Target, an aldose reductase-like protein from weevils (Curculionidae): MVVPNALLLGKYEFPVVGYGTWQSNNEEELEKALNAALETGYRHIDTAYIYNNEHIIGKVLQQWISSGKLKREELFITTKLPMQAIHEDRVEPFIKESLERLQLDYVDLYLIHFPICTKPREAYSKVPFEVDDTDHIAVWKKLEEQVDAGRTRTIGVSNFNIKQIDRIVKNSRIKPACLQVEIHVFLQQRELVEFAQKNGVVVVAYCPLANPGINKFYKKLGLP

Starting binder, a nanobody (VHH) of 117 residues: EVQLVESGGGLVQTGGSLRLSCTASGSLALFQYMGWYRQVPGTQYELVAGITMNDGTGYEDSVKGRFTISRDNAKNTLYLQMNSLKPEDTGMYYCAGKLILDPEMSWGQGTQVTVSS

The two are predicted to dock like this:
């Protein structure tokens, strides 16, 4: 399958359709699914620190790369800074841990996963999140440092609203390359999309099709 | 686990208004999306209005222009303002939402809305 591309920051090719890995933390199932996706031609893998599957993805990608089936530059890897790390002191340690888990020297896109900061919590914890304060500009400046260090090629945001994006754009050296949002049948978020496009921000829609409750929600509305 | 509790239902005449509230026991900011669902007895649930974490809103066609969903994260409360009510709006109204990383929706107990002719 050939995946269409877009240009992040006018220079980095971005496959706008990719394989999402949310809720995929069973090793055998994810390995099988990821191998099938790569065989089919997917080259954009979308994950996040909080999915707790980066190490599984890293294992599969290394098998494909070391065997010569793929080159690293053919892949577009997205991961995300978790809510517990949305603090200036935690950006660098967390991207380094993600890179170690993924067994990569860099990712292609690193996103702030949600605009909400939370207190630290253990992996796989089911304890409810505890909201904490943060400054998105301070966090963004640390993300800019990761681009400078070569740990990520581009940086962006997920689940941010217009005011939050505008604030970053007006106070940043490196503008957000991408806004990842969930698209619902109710609202295509036209104002948000128009704002992002005017600022050179590529909009990526995602749908949590693997969520049973959401699938019932979409089916009632006639969505595919 | 977050608890959702609806209030504000009742009996109202055609053309009237009601404001439903849904209070969460935890932080409303942690919901990726929330919505109001309704069920007329003997029918399936239908989504009436929804709101996303990034403030995108959407409405079922039969309520557009009459209903408004909103939220106040400081009060952990989701609202549904229902204007120009019609008898077909009668039903049990439920608040529901999906917490970040939770594979299942959280649901309230429901509040009855009855619109008389």

The site combined hydrophobic target loop residues (Met83, Phe114, Pro115, Phe129, Val131), a polar stretch around Asn159 and Asn161, and helical residues such as Trp22, Ile214 and Phe217. All three CDRs reached it, as did the binder's framework residues Tyr37 and Leu47. Numbering runs sequentially along each chain rather than by an antibody scheme. All structures and binding effects were computed, and experiments might show otherwise.

With Tyr33Phe in CDR1 and Thr57Ala in CDR2, the first candidate was predicted to bind about as tightly as the starting binder. Tyr33 had rested against the target's His184 and Ile214, whereas phenylalanine, lacking the hydroxyl, made no lasting contact. Position 57 only grazed the target in either form. The starting binder remained the current lead.

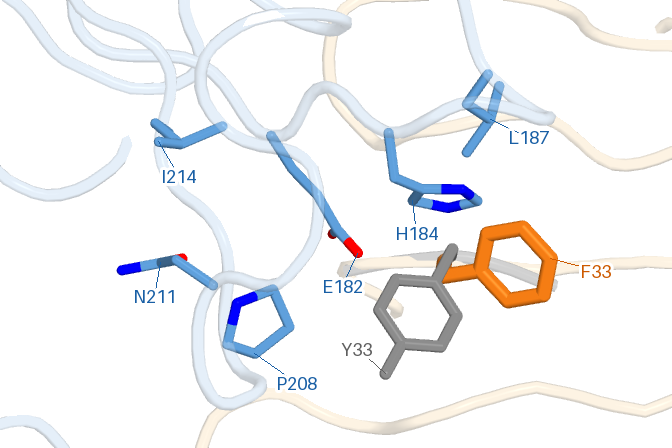
Tyr33Phe near the target's Glu182, His184 and Ile214, with the old side chain gray, the new one orange and target residues blue. Only one of the repeated predictions is pictured each time, with dashes for its possible hydrogen bonds; the discussion ignores those that don't recur across predictions.

Glu104Asp in CDR3: no appreciable change in predicted binding. Neither acid engaged the target consistently, which probably explained why shortening it mattered little. The replacement was not kept.

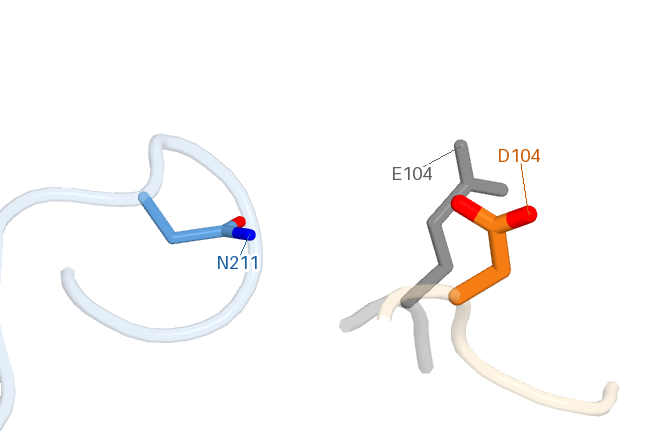
Glu104Asp with the target's Asn211.

For the candidate carrying Ala29Leu in CDR1 and Ile100Val in CDR3, modelled association was favored over the current lead. Leucine settled against the target's Ile116, which alanine had only brushed. Valine retained isoleucine's contacts with Met83 and Phe114 and added Phe129. Either could have improved the hydrophobic fit, and both were carried forward.

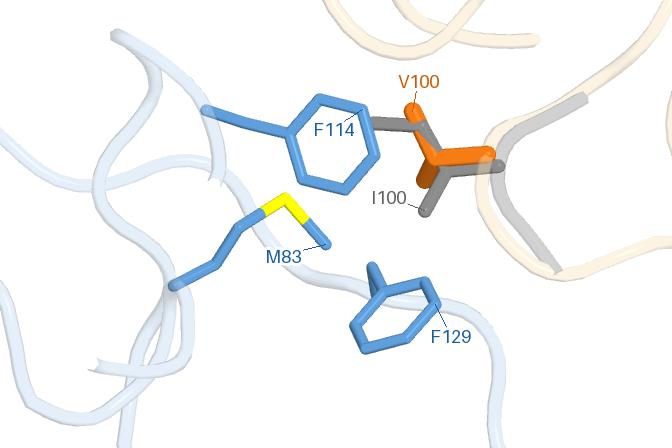
Ile100Val among the target's Met83, Phe114 and Phe129.

Per the model, binding after Gln32Met in CDR1 and Gly58Ile in CDR2 moved neither up nor down. Methionine still lay against the target's Phe114 but could not keep glutamine's hydrogen bond to Glu182. Isoleucine reached Leu221 where glycine had touched nothing, and the binder repositioned. Gain and loss may have cancelled, and the current lead stood.

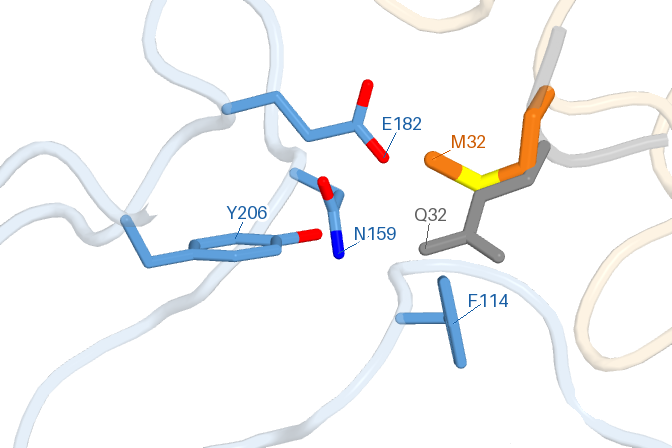
Gln32Met beside the target's Phe114, Asn159, Glu182 and Tyr206.

Tyr33His in CDR1 with Met53Ile in CDR2 counted as a predicted winner for binding. Position 33 traded contact with the target's His184 for a hydrogen bond to Tyr218. Position 53 stayed against Pro115 but moved from Phe114 to Asn159. Next door, the binder's Asn54 gained hydrogen bonds to the backbone of Asn159 and Phe160, and touched Leu192. The shorter, branched isoleucine may have helped seat CDR2, although this candidate could not separate the replacements. It became the current lead.

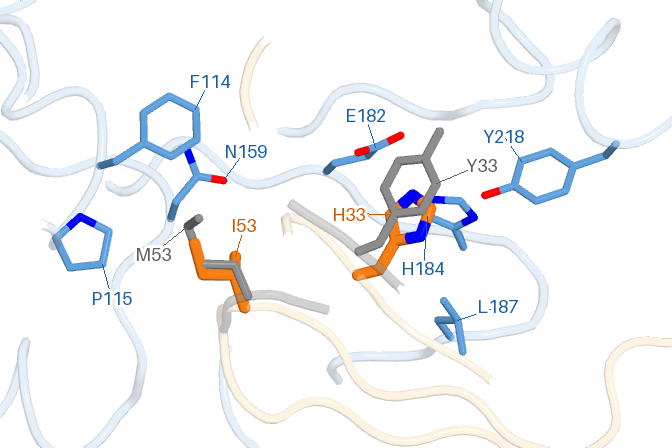
Met53Ile and Tyr33His with the target's Phe114, Pro115, Asn159, His184 and Tyr218.

Next came Pro103Glu in CDR3, which tended to worsen computed binding. Proline had skimmed the target's Trp22 and Gln23. Glutamate made fuller contact with Gln23 but formed no salt bridge, and the binder's Asn54 lost its bonds to the target backbone. Proline's rigidity may have mattered more than its contacts, and it stayed.

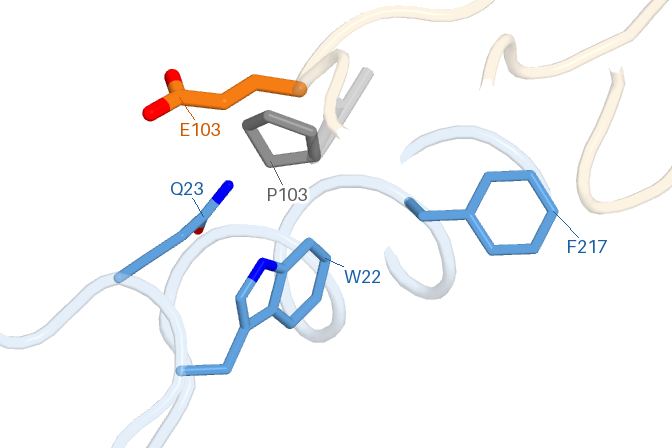
Pro103Glu near the target's Trp22, Gln23 and Phe217.

With Leu30Ala in CDR1, the binder was predicted to bind far less tightly. Leucine had spanned the target's Phe129 and Val131, while alanine reached only Phe129. The binder sat differently, and its Ile53 left Pro115. The larger side chain seemed to anchor CDR1 on this hydrophobic loop, and it was retained.

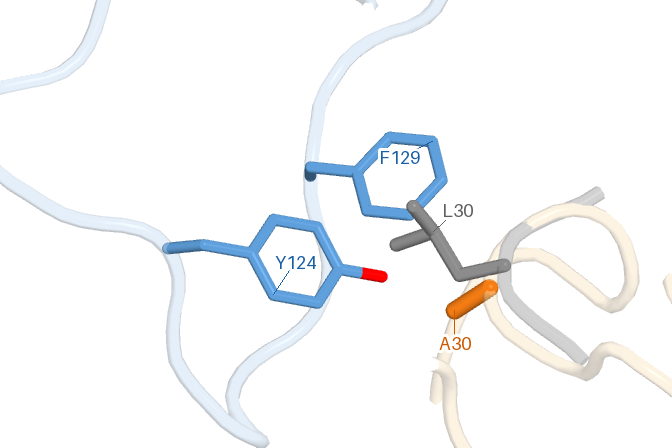
Leu30Ala by the target's Tyr124 and Phe129, with the old binder superimposed on the new pose.

His33Arg in CDR1: essentially unchanged predicted binding. Arginine exchanged the hydrogen bond to the target's Tyr218 for a salt bridge with Glu182. The binder also moved, and its Asn54 let go of the target backbone and Leu192, perhaps offsetting the charge pair. Histidine stayed.

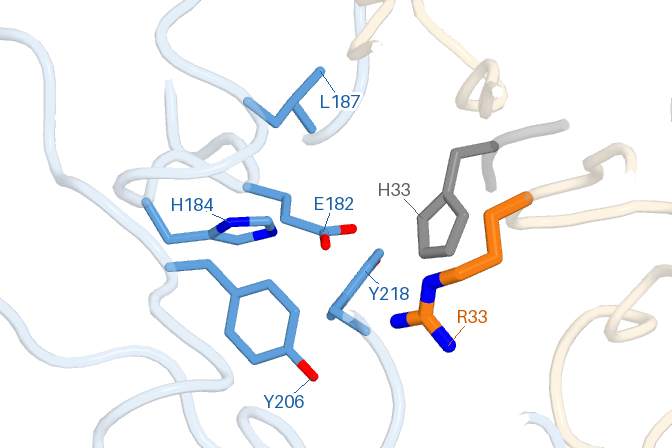
His33Arg with the target's Glu182, His184 and Tyr218.

For the candidate carrying Thr52Asn and Asp55Phe, both in CDR2, predicted association was disfavored relative to the current lead. Position 52 touched the target's Leu187 before and after. Asp55 had hydrogen-bonded to Asn161, which phenylalanine could not do and only grazed. That lost polar contact was a plausible cause, though it was not isolated. Neither replacement was kept.

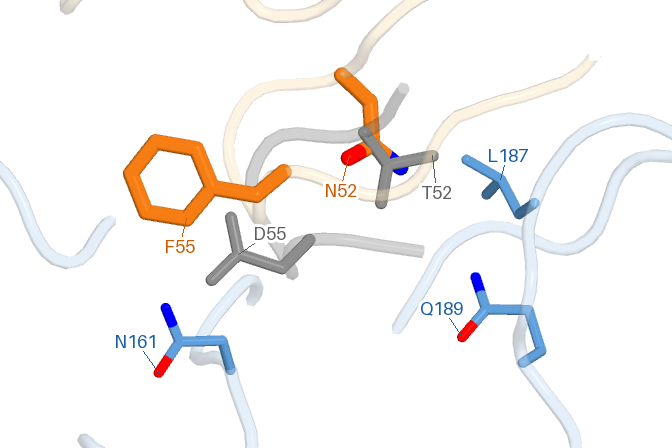
Thr52Asn and Asp55Phe near the target's Asn161, Leu187 and Gln189.

In the model, binding after Ile53Met in CDR2 and Glu104Asp in CDR3 moved downward. Methionine swung back from the target's Asn159 to Phe114, and the binder's Asn54 lost its bonds to the target backbone. Position 104 again had no lasting partner. Since Glu104Asp alone had been neutral in an earlier background, methionine was the likelier cause. The current lead held.

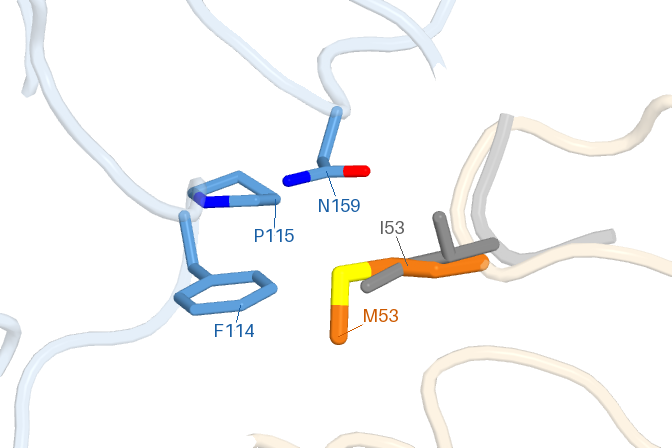
Ile53Met with the target's Phe114, Pro115 and Asn159.

Ile53Leu with Asp55Gly, both in CDR2, came out as a heavy loser for predicted binding. Leucine lay along the target's Phe114, Pro115 and Ile116 but abandoned Asn159, while glycine gave up the hydrogen bond to Asn161. The binder shifted, and its Asn54 lost the target backbone and Leu192. Extra hydrophobic contact apparently could not make up for loosening the polar side of CDR2, and both were discarded.

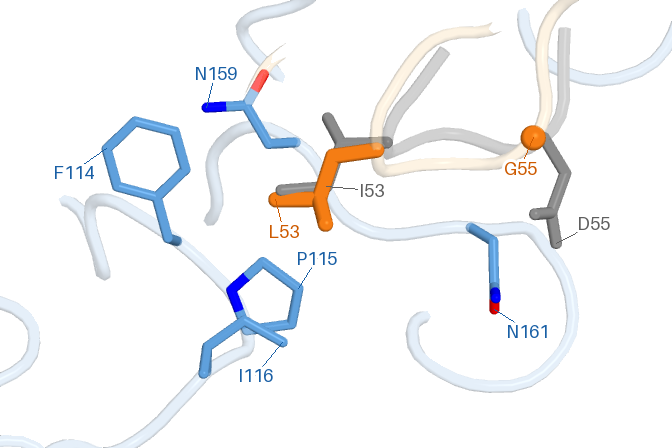
Ile53Leu and Asp55Gly with the target's Phe114, Pro115, Ile116, Asn159 and Asn161.

Another candidate paired Tyr59Asn in CDR2 with Leu101Phe in CDR3, which tended to weaken modelled binding. Tyr59's faint contact with the target's Phe186 disappeared. Leu101 had nestled among Ile50, Phe114 and Phe129, whereas phenylalanine kept only Phe129. The flat ring may have fitted that space poorly, though either replacement could have contributed. The current lead was unchanged.

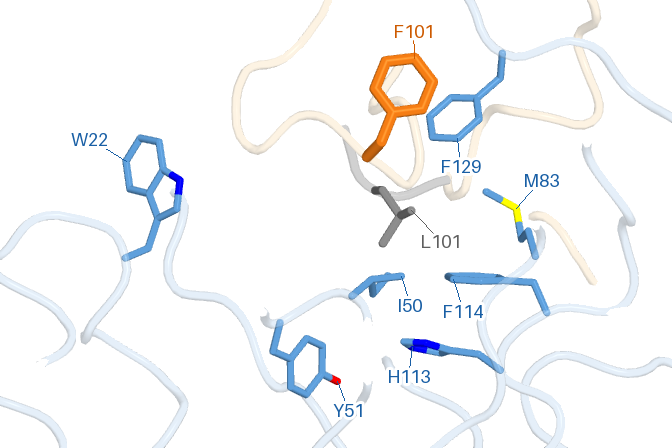
Leu101Phe near the target's Ile50, Phe114 and Phe129.

With Gln32Ser in CDR1 and Thr52Asn in CDR2, the binder was expected to bind about as tightly as the current lead. The short serine lost glutamine's hydrogen bond to the target's Asn159. Asn52 stayed against Leu187, and both it and the binder's His33 gained hydrogen bonds to Glu182, possibly compensating. The pair was not adopted, but it suggested that Asp55Phe had caused the earlier decline alongside Thr52Asn.

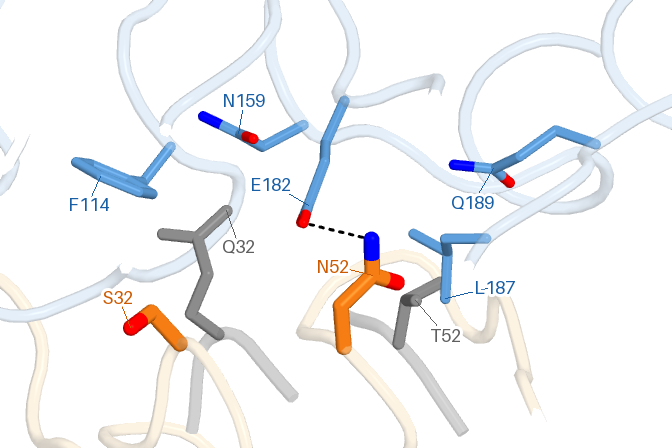
Thr52Asn and Gln32Ser with the target's Asn159, Glu182 and Leu187.

Lys98Arg with Val100Pro, both in CDR3: a much worse binder in the prediction. Lysine had lightly touched the target's Trp22 and Ile214, while arginine lay against Asn211. Proline kept Phe114 but lost valine's contact with Met83, and its constrained backbone may have distorted the loop. The pair was set aside.

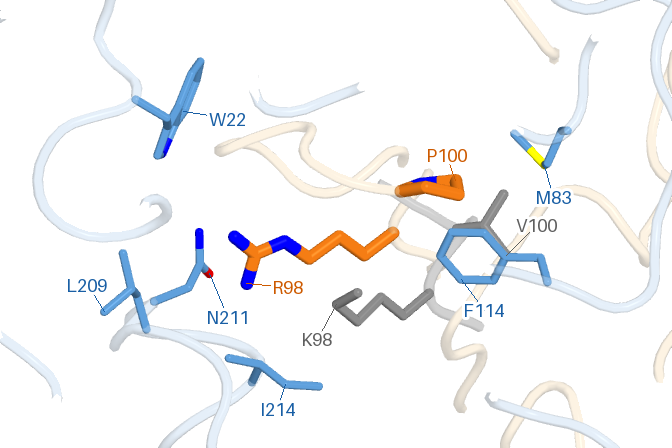
Val100Pro and Lys98Arg with the target's Trp22, Met83, Phe114, Asn211 and Ile214.

For the candidate carrying Lys98Arg alone, computed association was favored over the current lead. Where lysine had made only glancing contacts, arginine formed a salt bridge with the target's Glu182 and rested against Ile214. This apparently outweighed losing the binder's Ile53 contact with Pro115 and its Asn54 bond to the Asn159 backbone. The result also implicated Val100Pro in the preceding decline. Arg98 was kept.

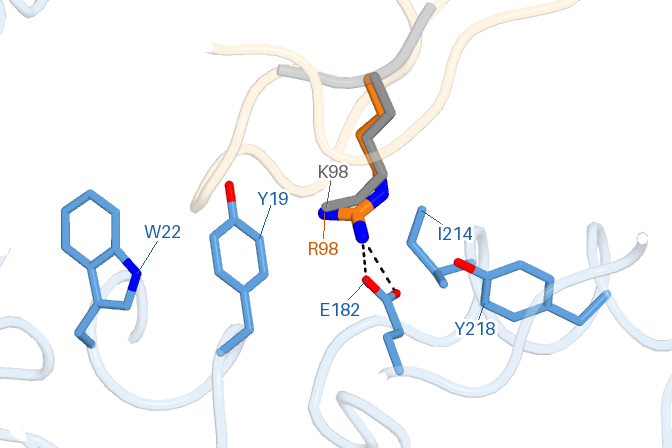
Lys98Arg with the target's Trp22, Glu182, Ile214 and Tyr218.

This last candidate was the best overall, carrying Ala29Leu, Tyr33His, Met53Ile, Lys98Arg and Ile100Val. It was predicted to bind far better than the starting binder, with moderate confidence in the modelled interface.

Final binder: EVQLVESGGGLVQTGGSLRLSCTASGSLLLFQHMGWYRQVPGTQYELVAGITINDGTGYEDSVKGRFTISRDNAKNTLYLQMNSLKPEDTGMYYCAGRLVLDPEMSWGQGTQVTVSS

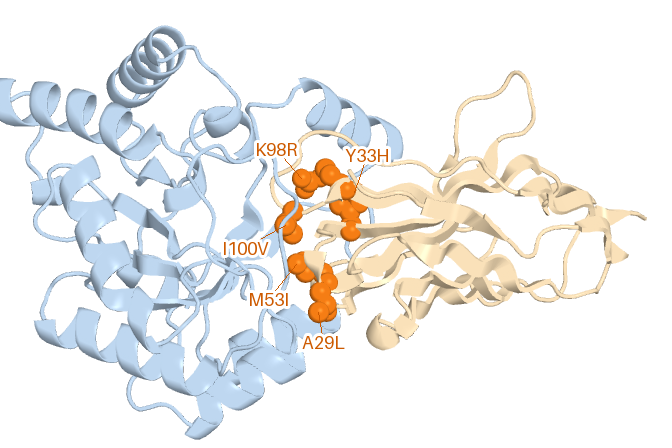
The final complex, with the target pale blue, the binder pale orange and side chains that differ from the start as orange spheres.

Overall, the predictions favored aliphatic binder side chains on the target's hydrophobic patch: Leu30 against Phe129 and Val131, Val100 against Met83 and Phe114, and Leu101 among Ile50, Phe114 and Phe129. In CDR2 they favored branched Ile53 beside Asn159, with polar Asn54 and Asp55 bonding to the Phe160 backbone and Asn161. A long, positive side chain at 98 suited the target's Glu182, although arginine at 33 reached the same acid without net benefit. Framework Tyr37 and Leu47 covered Phe217 and Phe186 and were never varied, while positions 32, 33 and 104 appeared more tolerant. The predictions argued against shrinking Leu30, putting proline at 100 or replacing Pro103 with glutamate. Less certainly, because they were tested in pairs, they also disfavored methionine or leucine at 53, loss of Asp55 and an aromatic ring at 101.